# Side-chain swaps in an antibody against a DUF721 domain-containing protein

The binder covers a helical surface on a DUF721 domain-containing protein from Bacteroidota, where leucine, isoleucine and valine side chains lie among polar and charged ones. It is an antibody Fv, made of a heavy and a light variable domain. All structures, and the effect of every swap, are computed predictions rather than measurements.

Target sequence: MRRKNTQRLAEVLDEVLKNQQLRGKLNETAAIRLWPEVVGKALAEHTDNLYFKHSVLHVHVKSAIIRNELMLIRPQLLKRLNEKIGSQAVKNIMLH

Starting design: VH: QVQLVQSGAEVKKPGSSVKVSCKASGGSFSKQTFSWVRQAPGQGLEWMGGIFVLVDLENYAQKFQGRVTITADESTSTAYMELSSLRSEDTAVYYCARGLVLRRKSLAIDVWGQGTMVTVSS VL: QSVLTQPPSVSGAPGQRVTISCTGGNSNIGGGNAVHWYQQLPGAAPKLLIYGNTNRPSGVPDRFSGSQSGTSASLAITGLQADDEADYYCQSFEVNSGRSFFGGGTQLTVL

Predicted complex (target, then binder):
Amino acid sequence: MRRKNTQRLAEVLDEVLKNQQLRGKLNETAAIRLWPEVVGKALAEHTDNLYFKHSVLHVHVKSAIIRNELMLIRPQLLKRLNEKIGSQAVKNIMLH
Amino acid sequence: QVQLVQSGAEVKKPGSSVKVSCKASGGSFSKQTFSWVRQAPGQGLEWMGGIFVLVDLENYAQKFQGRVTITADESTSTAYMELSSLRSEDTAVYYCARGLVLRRKSLAIDVWGQGTMVTVSS
Amino acid sequence: QSVLTQPPSVSGAPGQRVTISCTGGNSNIGGGNAVHWYQQLPGAAPKLLIYGNTNRPSGVPDRFSGSQSGTSASLAITGLQADDEADYYCQSFEVNSGRSFFGGGTQLTVL
């Protein structure tokens, strides 16, 4: 009975960790997919190479002027993105 | 270079609304930011709100939240500010102004419109 | 009360130096949001004088200078001229609230 309970706890913990990894991947994919909806089509055309690393959305912006604008509104963009995702999956946006 | 031309002076009754236009020429309108700043007679400058056109993002001063609406029309290169529920205290010159976006958390104002006098009286 | 505080007036004689202070808080100037300065001549729209704490637009003489330290900024005018008699405003955009603030303004009198 004790060995059976220990085995069940390990299986539950493994399933929880697996589900958290999957949920994280889905949130990362959603963040990248939703970026154009958050910033609008016009701005999205000036951004590329979107990727996720350690809960940070990385965005490449070739125009220094547009990058400076995004830096000014970054808190508001982060809020919009997480609202669209439906969770606090994105901790920060890093602009390159 | 960029020029901002505002609509003409208006005389309004208390309780009504006013919508001031600001036609921008020069530069790429969709990549610009605009602020609306008012100045009552003998008083200082008061920021009312602004818009980042590219992202369609409006911000408003807390004092005007709920009474002011700022919009932009890219097809006509025109920004608008509408102030509702007018009171005599809203008598002022209303300026539109183009934002200068800079590094290091910097948004200045480099181009000002000529101003629009709005008088609110019975 | 203004979020950014300026003295209501300053005065100086021709050729002298004056300074105008702009004091904010940790959420704006102290949070790294730059300060900009505007000159408003009587009957005119404001004109950008200093941006990004220290930079002058083309056409602004170098006797106008700006500085920033902590939660405060300062505009200095040297070689004071009669034409400098105007109202001066500081302004900062507060990134975390998305709001811009002007100081209450400073009336400069040239004696």

Numbering runs sequentially along each chain, not by an antibody scheme. Binder residues are marked heavy or light, and unmarked residues belong to the target.

At the start, CDR-H2 lies against target Val39, Leu43, Ile66, Glu69, Ile73, Gln76 and Arg80. CDR-H3 covers Asn68, Glu69 and Leu72, while CDR-L3 meets Leu72 and Pro75. Each variant is built from and compared with the template, the best design so far.

## 1. Heavy Thr33 and Arg103

Swapping heavy Thr33 to Val and heavy Arg103 to Ser is predicted to leave a far weaker binder. The original residues only graze target Glu69 and Asn68, respectively, and the variant cannot be placed reliably on the target. Such faint contacts do not explain so large a loss.

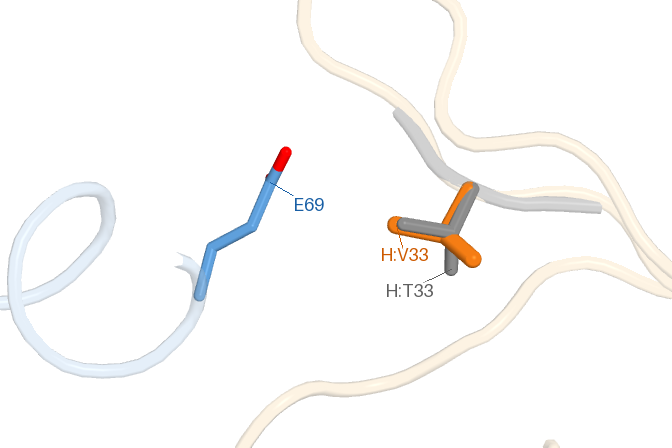
Heavy Thr33 to Val near target Glu69, overlaid on the template's pose, with the old side chain gray, the new one orange and the target blue. Each close-up shows one of several predicted models, with close polar atoms joined by dashes; the text counts only contacts that most of the models share.

## 2. Heavy Leu54 and Asn59

Heavy Leu54 to Lys and heavy Asn59 to Arg, both in CDR-H2, greatly weaken predicted binding. The leucine rests against target Leu43 and Ile66, whereas the asparagine hardly reaches Gln76. No dependable complex emerges. Placing a charge against nonpolar side chains is a plausible cost, though the arginine may contribute.

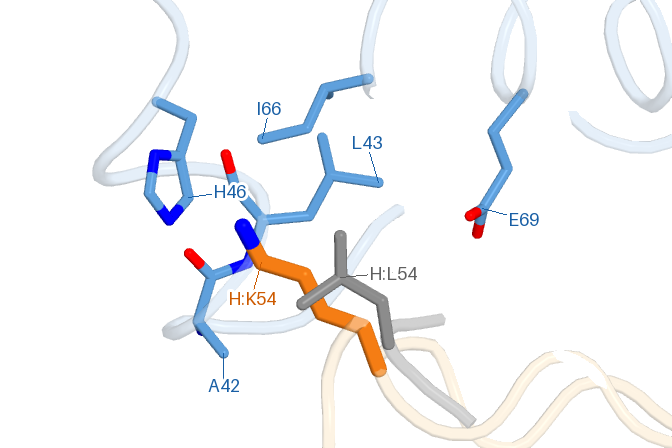
Heavy Leu54 to Lys, overlaid on the template's pose, among target Ala42, Leu43, His46, Ile66 and Glu69.

## 3. Heavy Val101 and light Gly98

Heavy Val101 to Thr with light Gly98 to Ala strongly disfavors modelled binding. In the template, the valine nestles against target Asn68, Glu69 and Leu72, and the glycine skims Gln76. The variant's placement is uncertain. Threonine keeps valine's shape but replaces a methyl with a hydroxyl, which may be costly to bury.

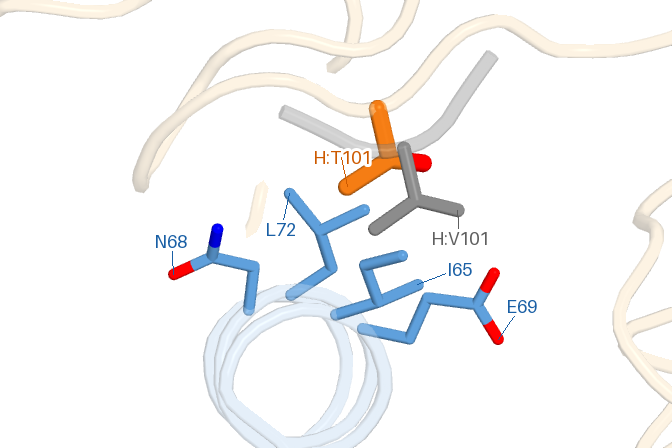
Heavy Val101 to Thr beside target Ile65, Asn68, Glu69 and Leu72.

## 4. Heavy Ser106 and Leu107

Predicted binding after heavy Ser106 to Asp and heavy Leu107 to Gln is sharply reduced. Both original residues meet target Leu72, the leucine closely and the serine marginally. The variant has no trustworthy pose, but a carboxylate and an amide are probably poor partners for this hydrocarbon side chain.

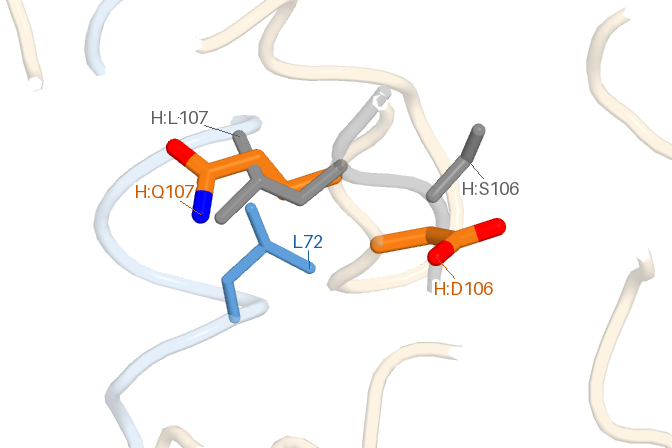
Heavy Ser106 to Asp and heavy Leu107 to Gln near target Leu72, overlaid on the template's pose.

## 5. Heavy Val101 and Ser106

Swapping heavy Val101 to His and heavy Ser106 to Met is expected to give a much weaker binder. The valine's fit against target Asn68, Glu69 and Leu72 gives way to an unresolved interface. Histidine may be too bulky or polar here, and methionine could crowd Leu72, which the serine only brushes.

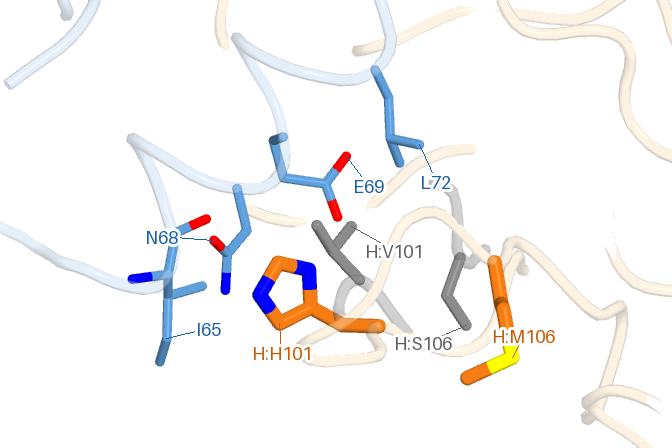
Heavy Val101 to His and heavy Ser106 to Met with target Ile65, Asn68, Glu69 and Leu72.

## 6. Heavy Leu54 and Asp56

Heavy Leu54 to Met and heavy Asp56 to Asn, both in CDR-H2, strengthen predicted binding. Methionine keeps the contact with target Leu43 but no longer presses on Ile66. Asparagine preserves the backbone hydrogen bond to Arg80, which needs no side-chain charge. The contacts suggest why the swaps are tolerated but do not explain the gain. Both are carried into the new template.

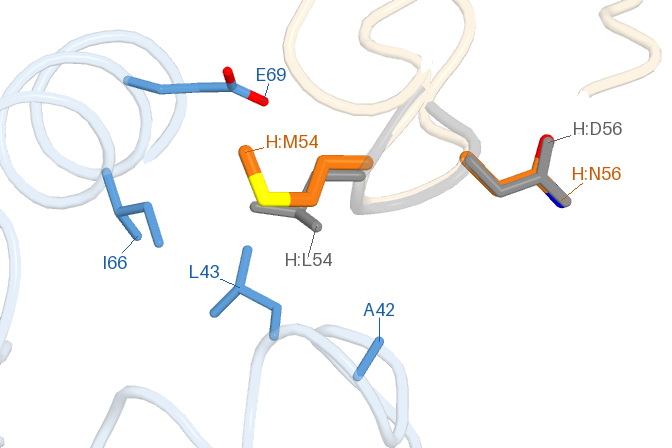
Heavy Leu54 to Met and heavy Asp56 to Asn, shown with target Ala42, Leu43, Ile66 and Glu69.

## 7. Heavy Leu57 and light Phe93

Heavy Leu57 to Tyr with light Phe93 to Met heavily disfavors computed binding. In the template, the leucine lies along target Ile73, Gln76 and Arg80, and the phenylalanine covers Leu72. The variant finds no convincing position. Tyrosine may overfill the leucine's space, or flexible methionine may be a poor substitute for a flat ring.

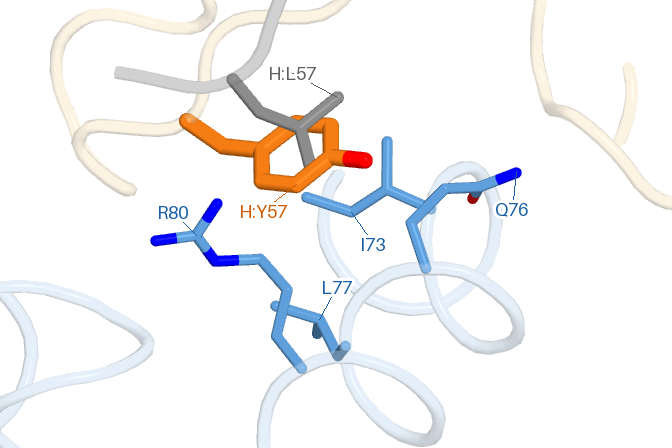
Heavy Leu57 to Tyr beside target Ile73, Gln76, Leu77 and Arg80.

## 8. Heavy Phe52 and Arg103

Modelled binding after heavy Phe52 to Ile and heavy Arg103 to Pro is greatly reduced. The phenylalanine spans target Glu69 and Ile73, while the arginine just reaches Asn68. The new contacts cannot be assigned reliably. Isoleucine probably covers less surface than the ring, and proline may distort CDR-H3.

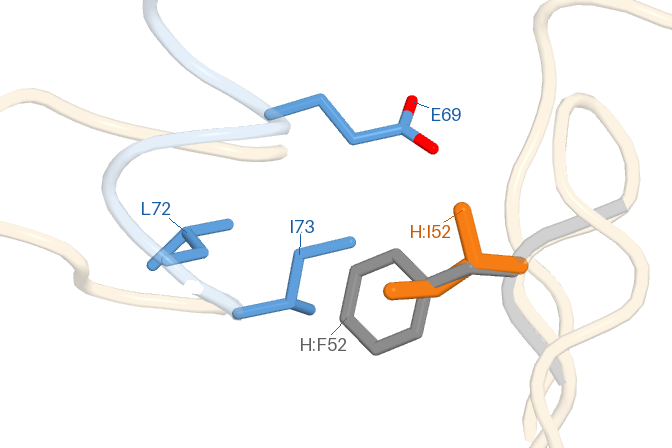
Heavy Phe52 to Ile, overlaid on the template's pose, near target Glu69, Leu72 and Ile73.

## 9. Heavy Phe52 and Arg103

Swapping heavy Phe52 to Met and heavy Arg103 to Tyr leaves a far weaker binder in the prediction. The ring over target Glu69 and Ile73 is removed, and no well-defined complex results. Hydrophobicity alone may be insufficient here, although this variant also loses the arginine near Asn68.

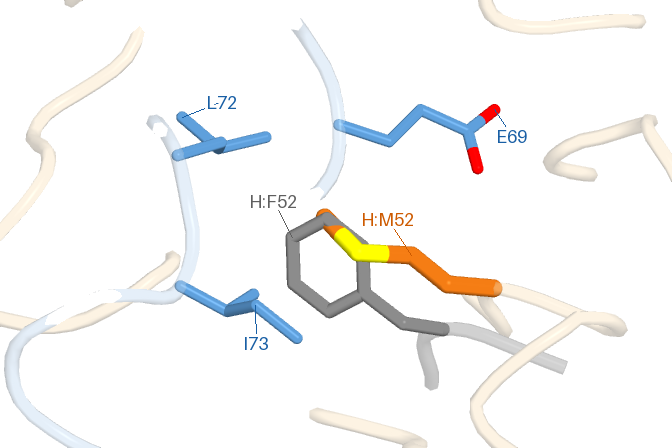
Heavy Phe52 to Met beside target Glu69, Leu72 and Ile73.

## 10. Light Phe93 and Asn96

Light Phe93 to Met and light Asn96 to Leu, both in CDR-L3, severely weaken predicted binding. The phenylalanine sits on target Leu72 and the asparagine grazes Pro75, but the variant's arrangement is unclear. This methionine has now fared badly with different partner swaps, suggesting that Leu72 is better served by a ring.

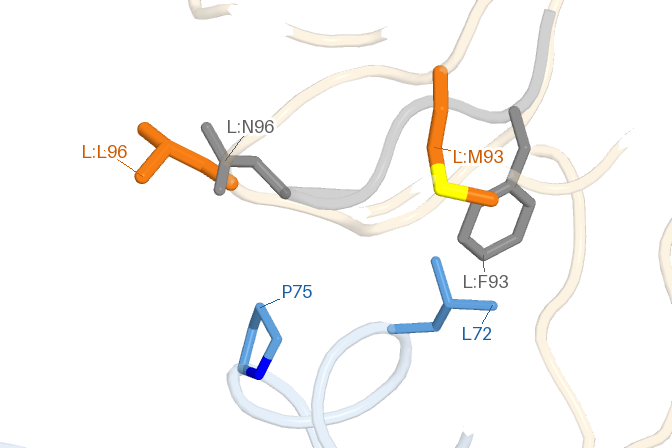
Light Phe93 to Met and light Asn96 to Leu with target Leu72 and Pro75.

## 11. Heavy Lys31 and Phe52

Heavy Lys31 to Tyr with heavy Phe52 to Pro strongly disfavors expected binding. The lysine has only glancing contact with target Glu69, and the variant cannot be positioned with confidence. Proline removes the aromatic cover over Glu69 and Ile73 and may also bend CDR-H2, making it the likelier cause.

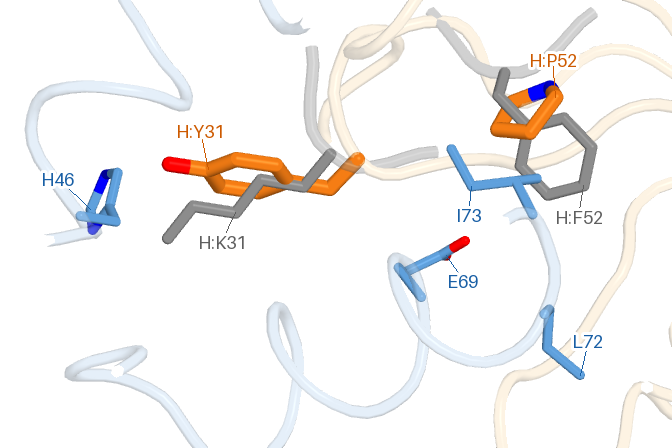
Heavy Lys31 to Tyr and heavy Phe52 to Pro with target His46, Glu69, Leu72 and Ile73.

## 12. Light Phe93 and Asn96

Predicted binding after light Phe93 to Tyr and light Asn96 to Glu is improved. Tyrosine keeps a ring against target Leu72 and adds a hydrogen bond to that residue's backbone, presumably through its hydroxyl. Glutamate, like the asparagine before it, only skims Pro75. The new bond is a plausible source of the gain, but neither swap is tested alone. Both join the template.

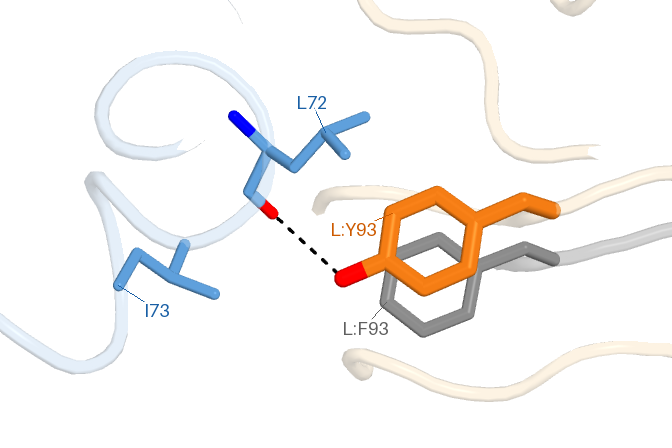
Light Phe93 to Tyr beside target Leu72 and Ile73.

## 13. Heavy Phe52 and Asn56

Swapping heavy Phe52 to Ser and heavy Asn56 to Arg is predicted to leave a much weaker binder. In this template the ring covers target Glu69, Leu72 and Ile73, whereas serine scarcely reaches Glu69 and Ile73. With arginine, the backbone hydrogen bond to Arg80 disappears, perhaps through charge repulsion.

The interface also shifts elsewhere. Heavy Val55 loses Val39, light Val95 loses Leu72, and heavy Asn59 gives up a hydrogen bond to Gln76. Heavy Met54 gains Ile66, and light Val95 and light Glu96 form backbone hydrogen bonds to Gln76, apparently without compensating.

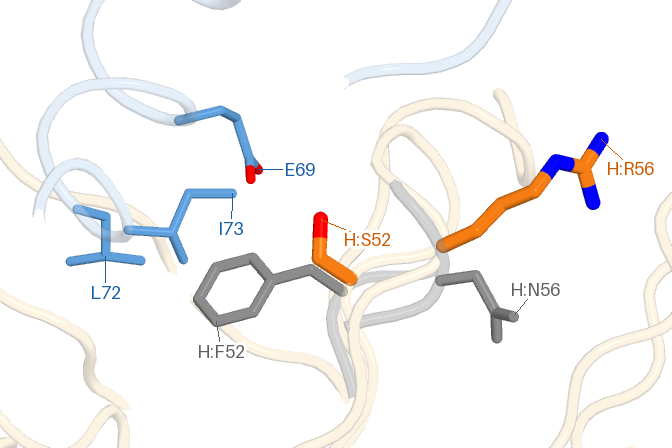
Heavy Phe52 to Ser and heavy Asn56 to Arg, shown with target Glu69, Leu72 and Ile73.

## 14. Heavy Met54 and Lys105

Heavy Met54 to Ile in CDR-H2 and heavy Lys105 to Gly in CDR-H3 leave predicted binding about as it is. Isoleucine retains target Leu43 and adds contact with Glu69. Glycine removes a positive charge near Arg74 and only brushes Leu72. These seemingly helpful changes bring no net gain, perhaps because glycine loosens the loop, and neither is kept.

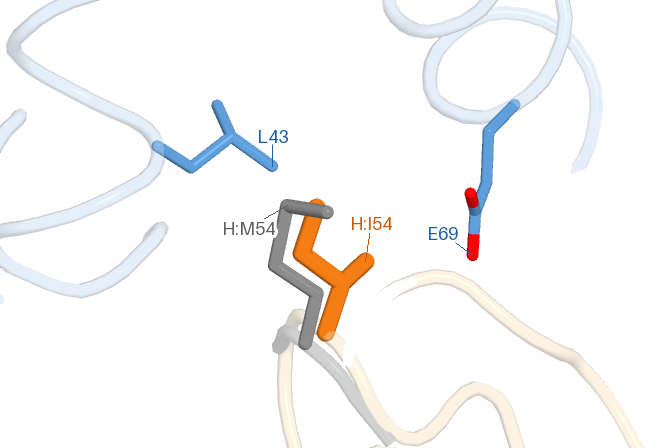
Heavy Met54 to Ile beside target Leu43 and Glu69.

## 15. Heavy Val101 and light Pro57

Heavy Val101 to Thr with light Pro57 to Ala disfavors modelled binding. Threonine meets target Asn68, Glu69 and Leu72 just as valine does, and the light-chain position has no lasting target contact before or after. Together with variant 3, this suggests a penalty for the hydroxyl, though an indirect effect of losing proline remains possible.

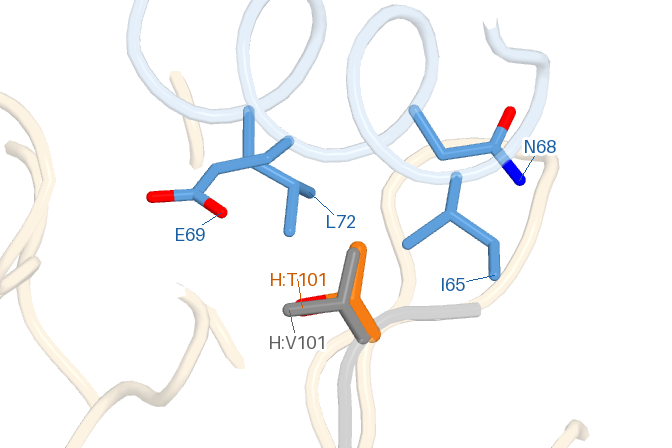
Heavy Val101 to Thr among target Ile65, Asn68, Glu69 and Leu72.

## 16. Heavy Gln32 and light Gly98

Computed binding after heavy Gln32 to Ser and light Gly98 to Ala is essentially unchanged. Neither glutamine nor serine engages the target steadily, while alanine settles against Gln76. Heavy Lys105 gains contact with Met71 and light Glu96 gains a backbone hydrogen bond to Gln76, but heavy Asn59 loses its own bond there. These changes may cancel, and the template stands. Tolerance of alanine here points toward threonine as the main liability in variant 3.

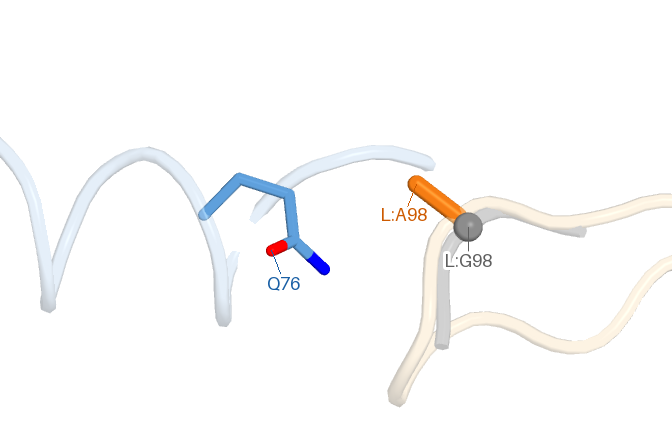
Light Gly98 to Ala beside target Gln76.

## 17. Heavy Ser106 and light Tyr93

Swapping heavy Ser106 to Ala and light Tyr93 to Gln is expected to leave a far weaker binder. The serine hardly meets target Leu72, whereas the tyrosine both covers it and bonds to its backbone. The variant yields no reliable complex. Glutamine can donate a hydrogen bond but probably cannot replace the ring's broad face.

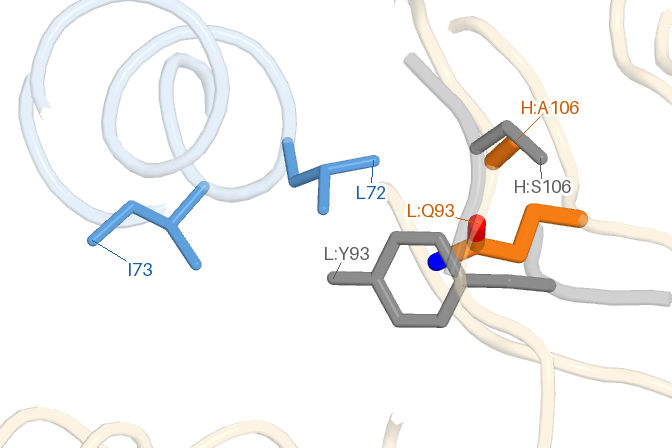
Light Tyr93 to Gln and heavy Ser106 to Ala with target Leu72 and Ile73.

## The resulting design and the target's preferences

Variant 12 is the best overall, with a confidently modelled interface and far better predicted binding than the start. It carries heavy Leu54 to Met, heavy Asp56 to Asn, light Phe93 to Tyr and light Asn96 to Glu.

Final design: VH: QVQLVQSGAEVKKPGSSVKVSCKASGGSFSKQTFSWVRQAPGQGLEWMGGIFVMVNLENYAQKFQGRVTITADESTSTAYMELSSLRSEDTAVYYCARGLVLRRKSLAIDVWGQGTMVTVSS VL: QSVLTQPPSVSGAPGQRVTISCTGGNSNIGGGNAVHWYQQLPGAAPKLLIYGNTNRPSGVPDRFSGSQSGTSASLAITGLQADDEADYYCQSYEVESGRSFFGGGTQLTVL

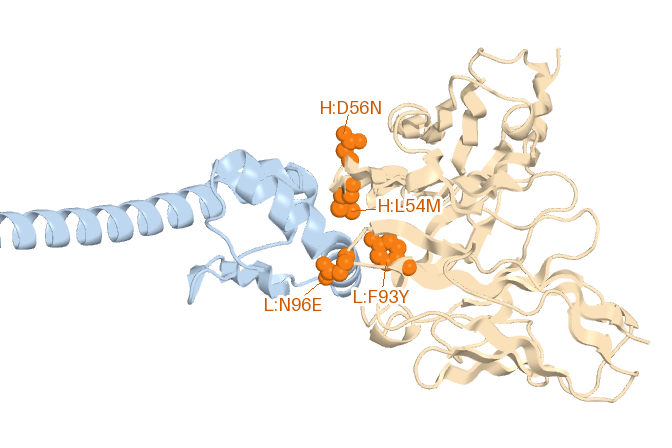
The final complex, with the target pale blue, the binder pale orange and side chains that differ from the start as orange spheres.

Because the swaps come in pairs, preferences at single positions are inferences. The predictions favor nonpolar cover around target Leu72 and its neighbors: an aromatic ring at heavy 52, compact valine at heavy 101, and leucine at heavy 107. Light 93 also appears to need a ring, with tyrosine adding a hydrogen bond to the target backbone. Light Val95, never varied, extends this cover to Pro75.

Against target Leu43, heavy 54 accepts nonpolar leucine, methionine or isoleucine. Heavy Val55, also never varied, covers Val39 and Ile73. Along Gln76 and Arg80, the favored design keeps heavy Leu57, backbone hydrogen bonds from heavy Val55 and heavy Asn56, and a hydrogen bond from heavy Asn59.

The predictions argue against removing either ring, placing polar groups at heavy 101 or 107, enlarging heavy 57, or adding positive charge at heavy 54 or 56. Every variant lacking heavy Arg103 also fares poorly despite that residue's faint contact, so it is safer retained. Overall, they favor conservative swaps that preserve the nonpolar fit and the hydrogen bonds around it.